# Tuning a minibinder against a carrier domain-containing protein

The target is a carrier domain-containing protein from Roseivirga echinicomitans.

Target sequence: MSKKLKHPKEIVATALNISIDQLNEDSAYGKTPNWDSLNHVAIINDLETNFEIQIPDSEIENYLTMRAIIELYEKINKHSTGYNKE

Starting binder: NDIEEEFERKLLRFQYNRARIFRVLGKSRAKIFRILSKLLSMFEEKFRDNEEDITLEMIEEIFEEIDEEATEILMNNYGITEEEIEEAIEEARR

The two are predicted to dock like this:
């Protein structure tokens, strides 16, 4: 079954066990409640699962902010079927 | 400031590398995060004991101590051999 990509805020909120309303583009590792090293690993794992990608060890530090994760989502979503209409 | 940023970066890489090692060792997601949570608590305790004058060298020593304790947890509490840990470390590096 083809899956629609979950929005990054859903993924992050689930991994952190917080409400989506508590997240914004400036939310970040070490600043946002519950966003510590343990939960960042959970976020990366959930991104890989939901986006069906593998994130290299060297790149986990590229996704320390909600903004960076949204940029990843937009890049992947652009390569999916939905963006060919441009 | 720089010290705290370096600690946070090292902690993140440490947790991620350990998660990969534990996955290679066949631990479930739930067990992996339970072990990582214990290790995080140990990091916080040791960091708190040194917070006034912590240096990068002391941070390195803390990570070495926790790494040794993590190995003992795997061997003593989960029945994993030192050889299996070494093989998992090598496989996780691939």
């Amino acid at each position: 079954m083809s899956k629609k990509l979950k929005h990054p805020k859903e993924i992050v909120a689930t991994a952190l066990n917080i409400s989506i309303d508590q997240l914004n583009e400036d939310s970040a590792y070490g600043k946002t409640p519950n966003w510590d090293s343990l939960n960042h690993v959970a976020i990366i794992n959930d991104l890989e699962t939901n986006f069906e990608i593998q994130i290299p060890d060297s790149e986990i530090e590229n996704y320390l902010t909600m903004r960076a994760i949204i940029e990843l989502y937009e890049k992947i979503n652009k390569h999916s079927t939905g963006y060919n209409k441009e | 400031n720089d010290i705290e940023e370096e600690f946070e970066r090292k902690l993140l890489r440490f947790q991620y590398n350990r998660a990969r090692i534990f996955r290679v060792l066949g631990k479930s997601r739930a067990k992996i995060f339970r072990i990582l949570s214990k290790l995080l608590s140990m990091f916080e305790e040791k960091f708190r004991d040194n917070e006034e004058d912590i240096t990068l060298e002391m941070i390195e020593e803390i990570f070495e101590e926790i790494d040794e304790e993590a190995t003992e947890i795997l061997m003593n509490n989960y029945g994993i051999t030192e050889e299996e840990i070494e093989e998992a470390i090598e496989e996780a590096r691939r």

All structures and binding outcomes here are computational predictions, and none has been measured.

## Charged edges and hydrophobic centre

Is binding better after changing the binder's arginine 20 to leucine and arginine 23 to phenylalanine?

Prediction: No, it is worse than the starting design, which remains the reference until a mutant improves on it. On the binder's first helix, Arg20 forms a salt bridge with target Asp57, while Arg23 grazes target Asn45. The mutant cannot be placed reliably, perhaps because leucine cannot pair with a charge.

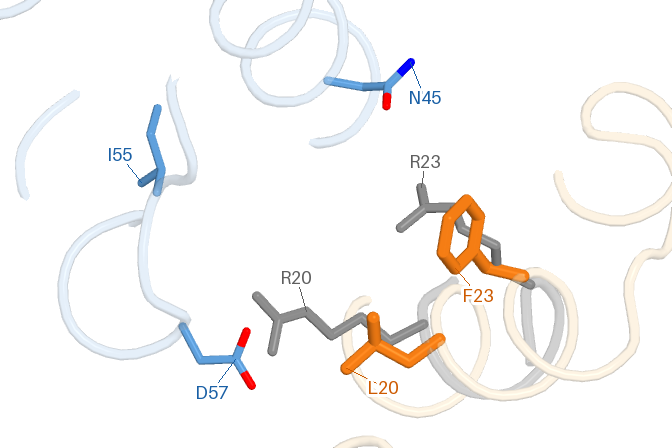
Arginine 20 to leucine and arginine 23 to phenylalanine, overlaid on the reference pose, with old side chains gray, new ones orange and target Asn45, Ile55 and Asp57 blue. In every panel, a dashed line is a polar contact in that particular model; the description keeps to bonds found in a majority of the models.

What verdict describes the effect on binding of arginine 29 to glutamine?

Prediction: Decline. Arg29, on the binder's second helix, pairs with target Asp46. Neutral glutamine cannot keep that salt bridge, which may explain why no dependable complex emerges.

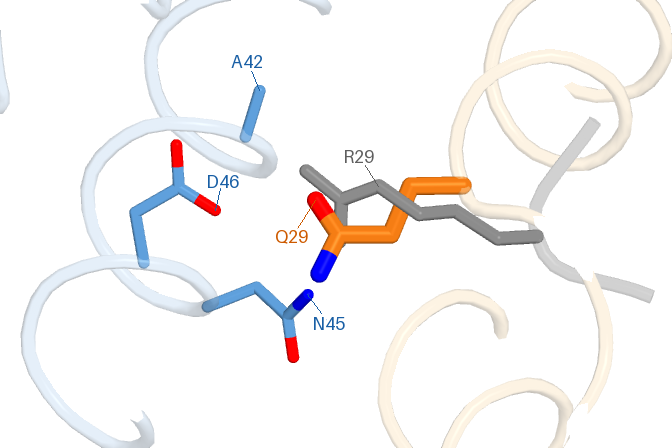
Arginine 29 to glutamine, beside target Ala42, Asn45 and Asp46.

Does leucine 11 to alanine hurt binding?

Prediction: Yes, binding suffers. The binder's Leu11 rests against target Ser37. Alanine is probably too short to fill that space, and the mutant's placement is uncertain.

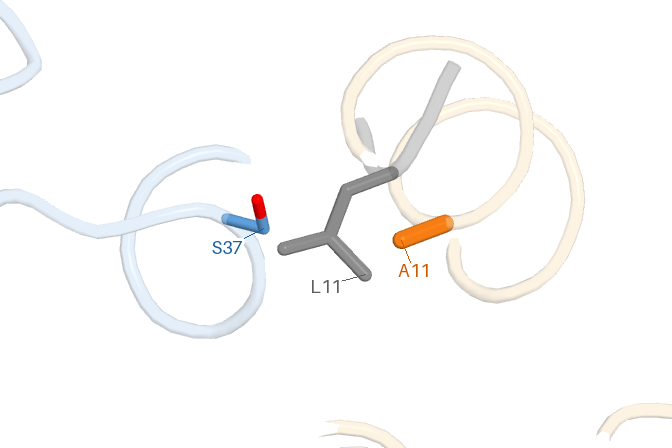
Leucine 11 to alanine, beside target Ser37.

Does phenylalanine 33 to methionine make the binder less effective?

Prediction: No, about equally effective, so the reference stays. The binder's Phe33 covers target Leu38, Val41 and Ala42, and methionine, also hydrophobic, retains Leu38 and Ala42. Binder Tyr16 loses target Val41, while binder Asn17 gains a possibly compensating hydrogen bond to target Asp57.

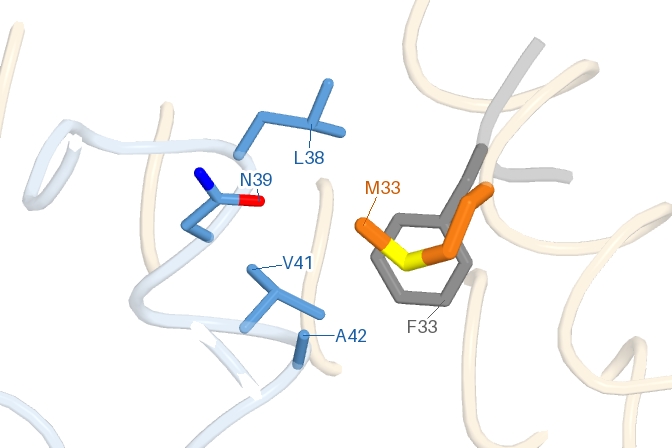
Phenylalanine 33 to methionine, near target Leu38, Val41 and Ala42.

What is the verdict on leucine 12 to serine?

Prediction: Unfavourable; binding goes down. The binder's Leu12 nestles against target Ser37 and His40. Small, polar serine presumably gives up that packing, and no clear binding arrangement remains.

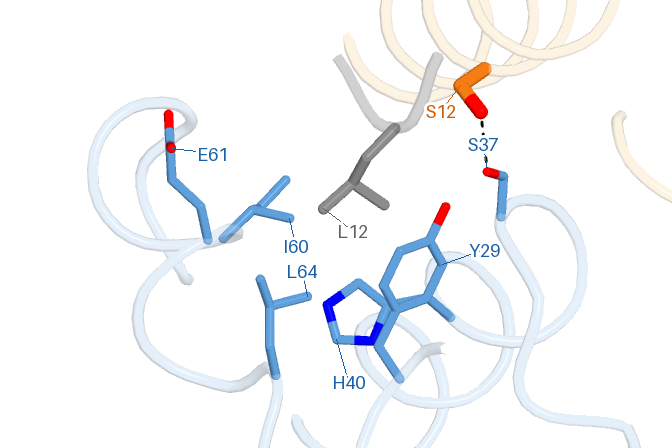
Leucine 12 to serine, near target Ser37, His40 and Ile60.

Is binding better after leucine 12 to tyrosine and arginine 20 to histidine?

Prediction: No, it is worse. Tyrosine may crowd target Ser37 and His40, and mostly neutral histidine is a poor replacement in the salt bridge to target Asp57. The geometry is unresolved, and either substitution could be responsible.

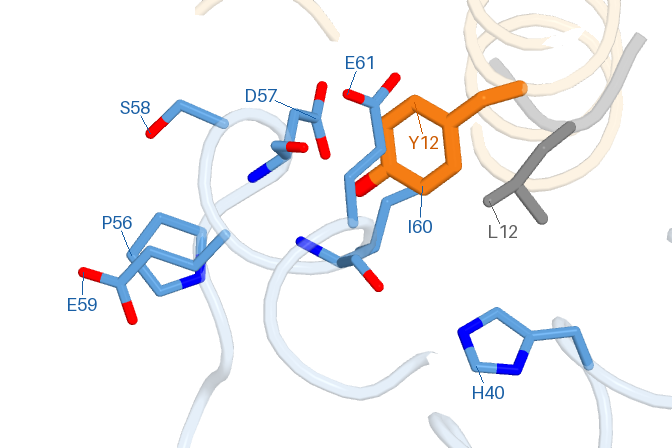
Leucine 12 to tyrosine, overlaid on the reference pose near target His40, Ile60 and Glu61.

What follows for binding from glutamate 8 to lysine and leucine 12 to isoleucine?

Prediction: Decline. Lysine cannot accept a hydrogen bond from target Tyr29 as Glu8 can, and isoleucine changes the shape facing target Ser37 and His40. Either might explain the lack of a convincing fit.

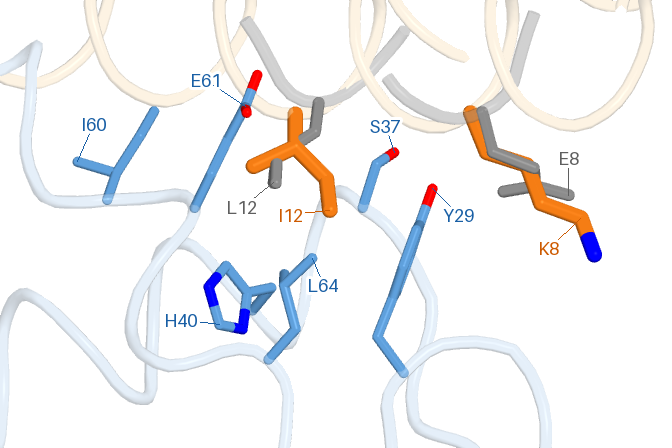
Glutamate 8 to lysine and leucine 12 to isoleucine, near target Tyr29, Ser37 and His40.

Would changing the binder's tyrosine 16 to arginine and serine 37 to glycine hurt binding?

Prediction: Yes, it suffers. Tyr16 lies against target Val41, Asp57 and Ile60 and hydrogen-bonds to the Ile55 backbone, whereas the binder's Ser37 only brushes target Leu38. Losing the ring may be what leaves the complex uncertain, though glycine could also loosen the second helix.

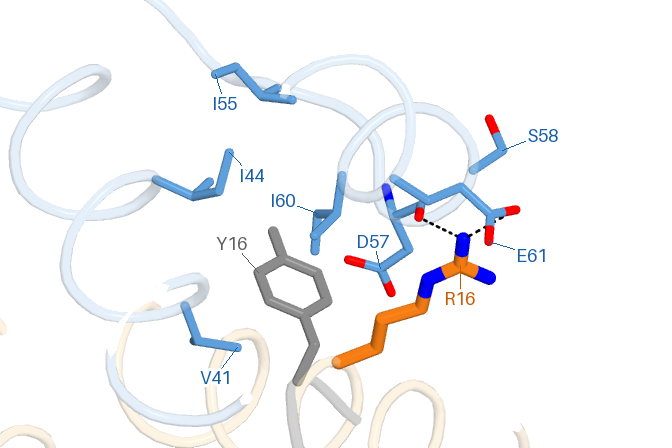
Tyrosine 16 to arginine, near target Val41, Ile55, Asp57 and Ile60.

Do glutamine 15 to leucine and arginine 29 to tyrosine make the binder less effective?

Prediction: Yes, less effective. The binder's Gln15 only skims target Ser37 and Val41, while tyrosine at 29 removes the charge facing target Asp46. No reliable placement emerges, and this mutant alone cannot separate the effects.

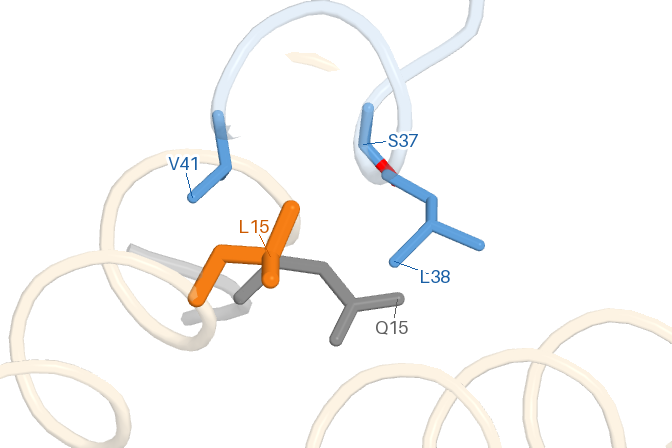
Glutamine 15 to leucine, overlaid on the reference pose near target Ser37, Leu38 and Val41.

What verdict do arginine 29 to histidine and phenylalanine 33 to tryptophan earn?

Prediction: Unfavourable; binding drops. The bound arrangement is unclear, but histidine probably forfeits the bridge to target Asp46, and tryptophan may be too bulky for target Leu38, Val41 and Ala42.

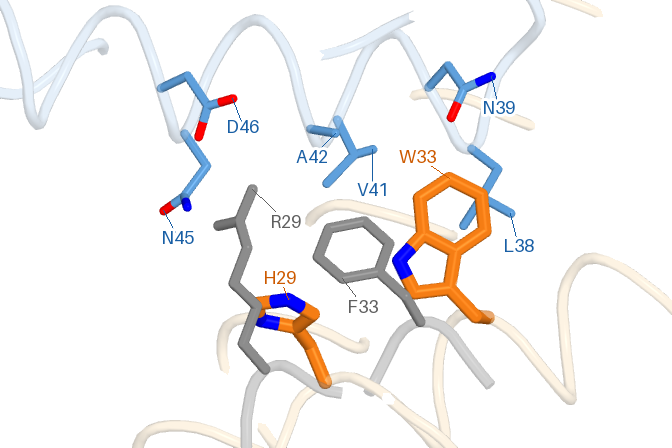
Arginine 29 to histidine and phenylalanine 33 to tryptophan, overlaid on the reference pose near target Leu38, Ala42 and Asp46.

Does binding improve with arginine 13 to threonine and arginine 20 to leucine?

Prediction: No, it worsens. These arginines pair with target Glu61 and Asp57, respectively. Neutral replacements leave that acidic stretch less well matched, a plausible reason the mutant finds no settled position.

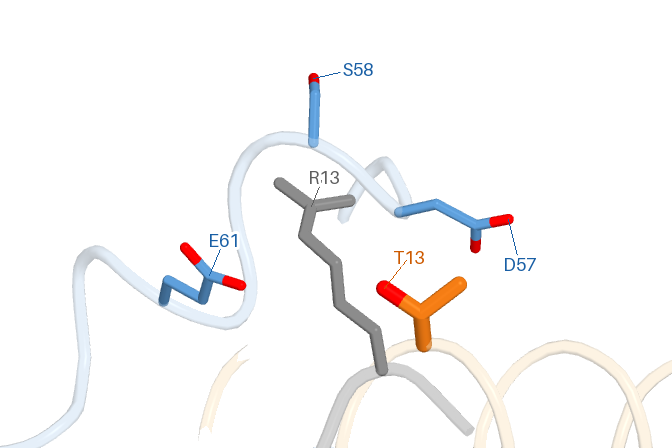
Arginine 13 to threonine, overlaid on the reference pose near target Asp57, Ser58 and Glu61.

## Along the target helix from Ser37 to Glu48

Which word sums up binding after glutamine 15 to leucine alone?

Prediction: Improvement, and a large one; this becomes the reference. Leu15 only grazes target Val41, so its own contacts hardly explain the gain, though leucine favours helices and suits a nonpolar neighbour. Binder Glu8 gains a hydrogen bond to target Ser37, which binder Leu11 no longer rests against. Binder Arg20 adds a salt bridge to target Glu48 and a hydrogen bond to the Ile55 backbone. The earlier decline with Leu15 now points to the accompanying tyrosine at 29.

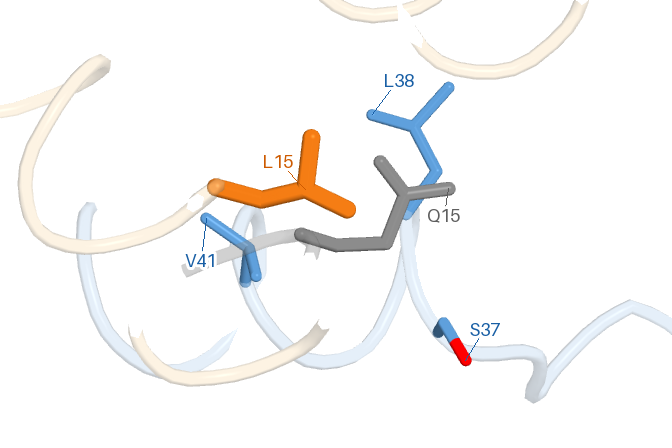
Glutamine 15 to leucine, beside target Ser37, Leu38 and Val41.

Is there a cost to binding from leucine 15 to isoleucine and arginine 29 to lysine?

Prediction: Yes, binding suffers badly. Both changes are conservative, yet no trustworthy complex results. Isoleucine, beside target Val41, is less suited to a helix, and shorter lysine may reach target Asp46 poorly. Neither is tested alone.

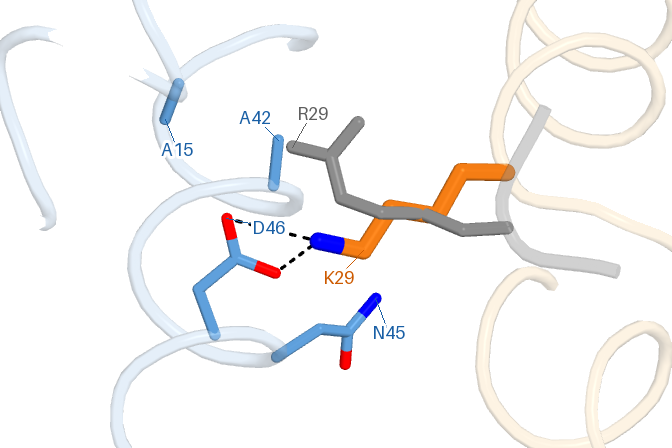
Arginine 29 to lysine, near target Ala42, Asn45 and Asp46.

Does arginine 23 to tyrosine leave the binder less effective?

Prediction: Yes, less effective. In the current reference, Arg23 hydrogen-bonds to target Asn45 and forms a salt bridge with Glu48. Uncharged tyrosine makes no lasting contact. Binder Arg20 also loses the target's Ile55 backbone, and binder Phe33 loses target Asn45.

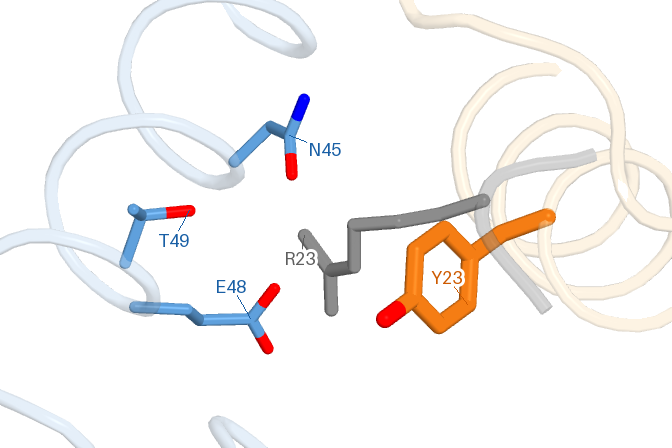
Arginine 23 to tyrosine, near target Asn45, Glu48 and Thr49.

## The middle of the binder's first helix

How does tyrosine 16 to histidine rate?

Prediction: Favourable; binding goes up, and this becomes the reference. His16 gives up target Val41 but keeps the packing against Ile44, Glu48, Asp57 and Ile60 and the hydrogen bonds to Glu48 and the Ile55 backbone. It adds a hydrogen bond to Asp57, suggesting that a compact polar ring suits this acidic site. Binder Leu12 also reaches target Tyr29, and binder Arg13 meets target Asp57 and Ser58.

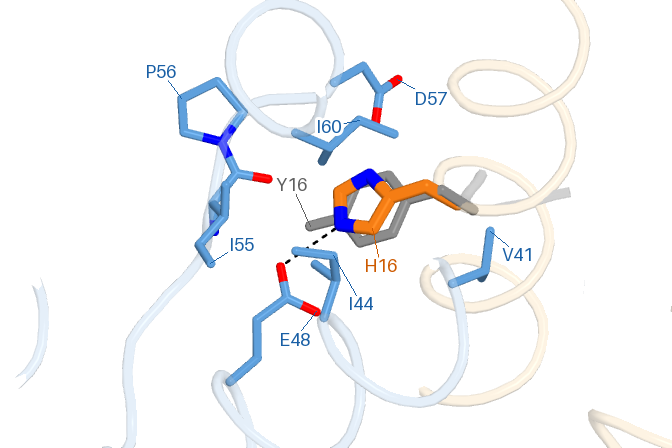
Tyrosine 16 to histidine, among target Ile44, Glu48, Ile55, Asp57 and Ile60.

Is binding better after alanine 19 to leucine and alanine 92 to isoleucine?

Prediction: Better, yes, and both carry forward. Ala19 scarcely reaches target Val41, whereas leucine settles against Val41 and Asn45. Binder His16 stops packing against target Asp57, as does binder Leu36 against target Leu38. Position 92, on the fourth helix, has no persistent target contact either way, so Leu19 is the likelier contributor, though it is not isolated.

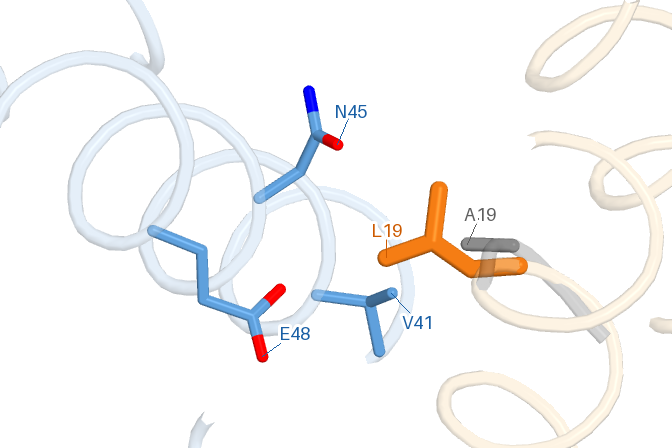
Alanine 19 to leucine, near target Val41, Asn45 and Glu48.

What do histidine 16 to asparagine and phenylalanine 33 to tyrosine mean for binding?

Prediction: Decline. Asn16 keeps target Asp57 and Ile60 and picks up Val41, but loses Ile44 and Glu48. Tyr33 loses target Val41 and Asn45, and binder Asn17 loses its hydrogen bond to target Asp57. Contacts regained by binder Arg20 and Leu36 apparently do not compensate.

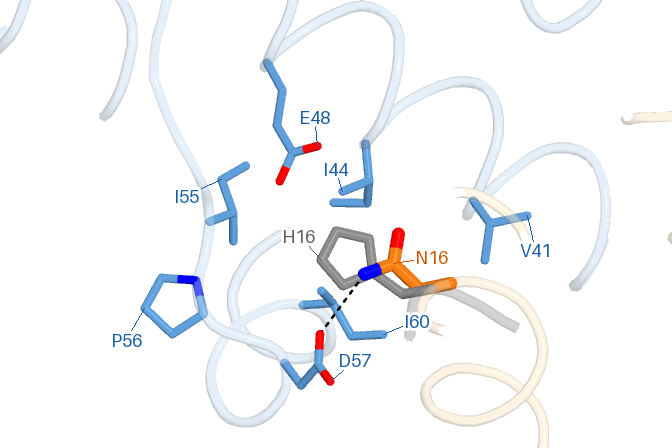
Histidine 16 to asparagine, among target Val41, Ile44, Glu48, Asp57 and Ile60.

Do asparagine 17 to phenylalanine and aspartate 67 to arginine hurt binding?

Prediction: No, they help, and both join the reference. Phe17 trades a hydrogen bond to target Asp57 for packing against it, and binder His16 leans on Asp57 again. Position 67, on the third helix, makes no lasting target contact, although added positive charge could suit this acidic surface. The credit cannot be divided.

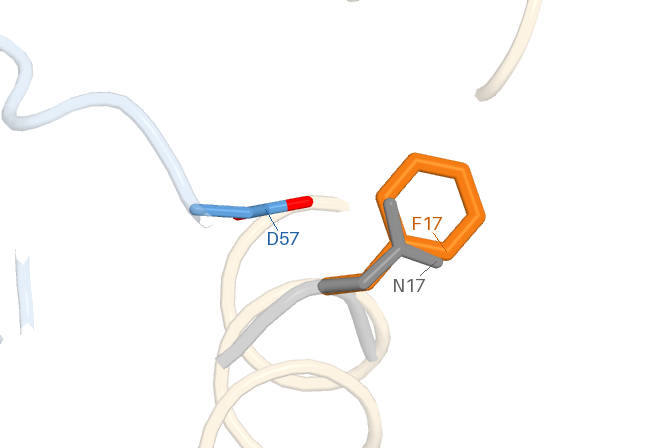
Asparagine 17 to phenylalanine, beside target Asp57.

Does arginine 13 to glutamate make the binder less effective?

Prediction: Yes, far less effective. Arg13 lies along target Asp57 and Ser58 and forms a salt bridge with Glu61. Glutamate probably repels those acids, and the mutant has no well-defined place on the target.

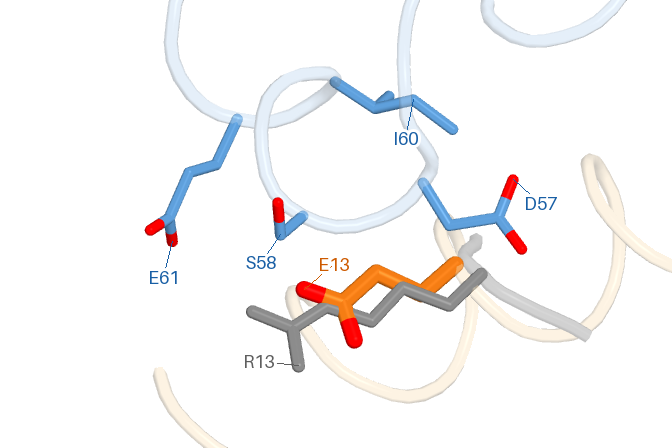
Arginine 13 to glutamate, near target Asp57, Ser58 and Glu61.

## The interface as a whole

The best design carries Leu15, His16, Phe17, Leu19, Arg67 and Ile92. Its interface is modelled with confidence, and it is predicted to bind far better than the start.

Final binder: NDIEEEFERKLLRFLHFRLRIFRVLGKSRAKIFRILSKLLSMFEEKFRDNEEDITLEMIEEIFEEIREEATEILMNNYGITEEEIEEAIEEIRR

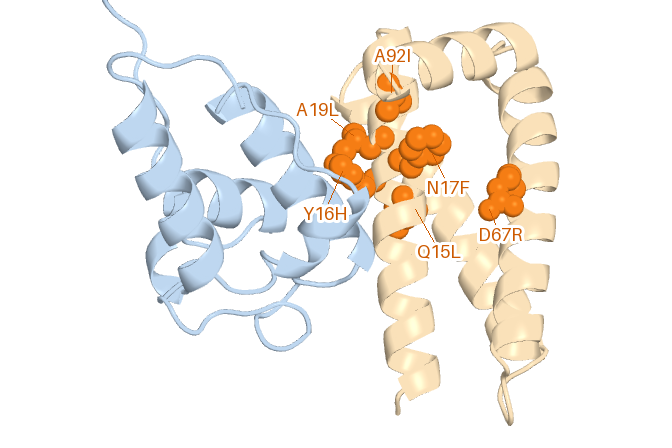
The final complex, with the target pale blue, the binder pale orange and the substituted side chains as orange spheres.

The predictions favour a hydrophobic centre: binder leucines 11 and 12 against target Ser37, leucines 15 and 19 against target Val41, and phenylalanine at 33 over target Leu38 and Ala42, where methionine does about as well. At binder position 16 they favour histidine, which hydrogen-bonds to target Glu48 and Asp57. Phenylalanine at 17 may help, though it, like Leu19, is only tested alongside another substitution.

Around that centre, they favour arginines at binder positions 13, 20, 23 and 29, facing target Glu61, Asp57, Glu48 and Asp46, respectively. They argue against neutralising those charges, shrinking binder Leu11 or Leu12, and especially placing an acid at binder position 13.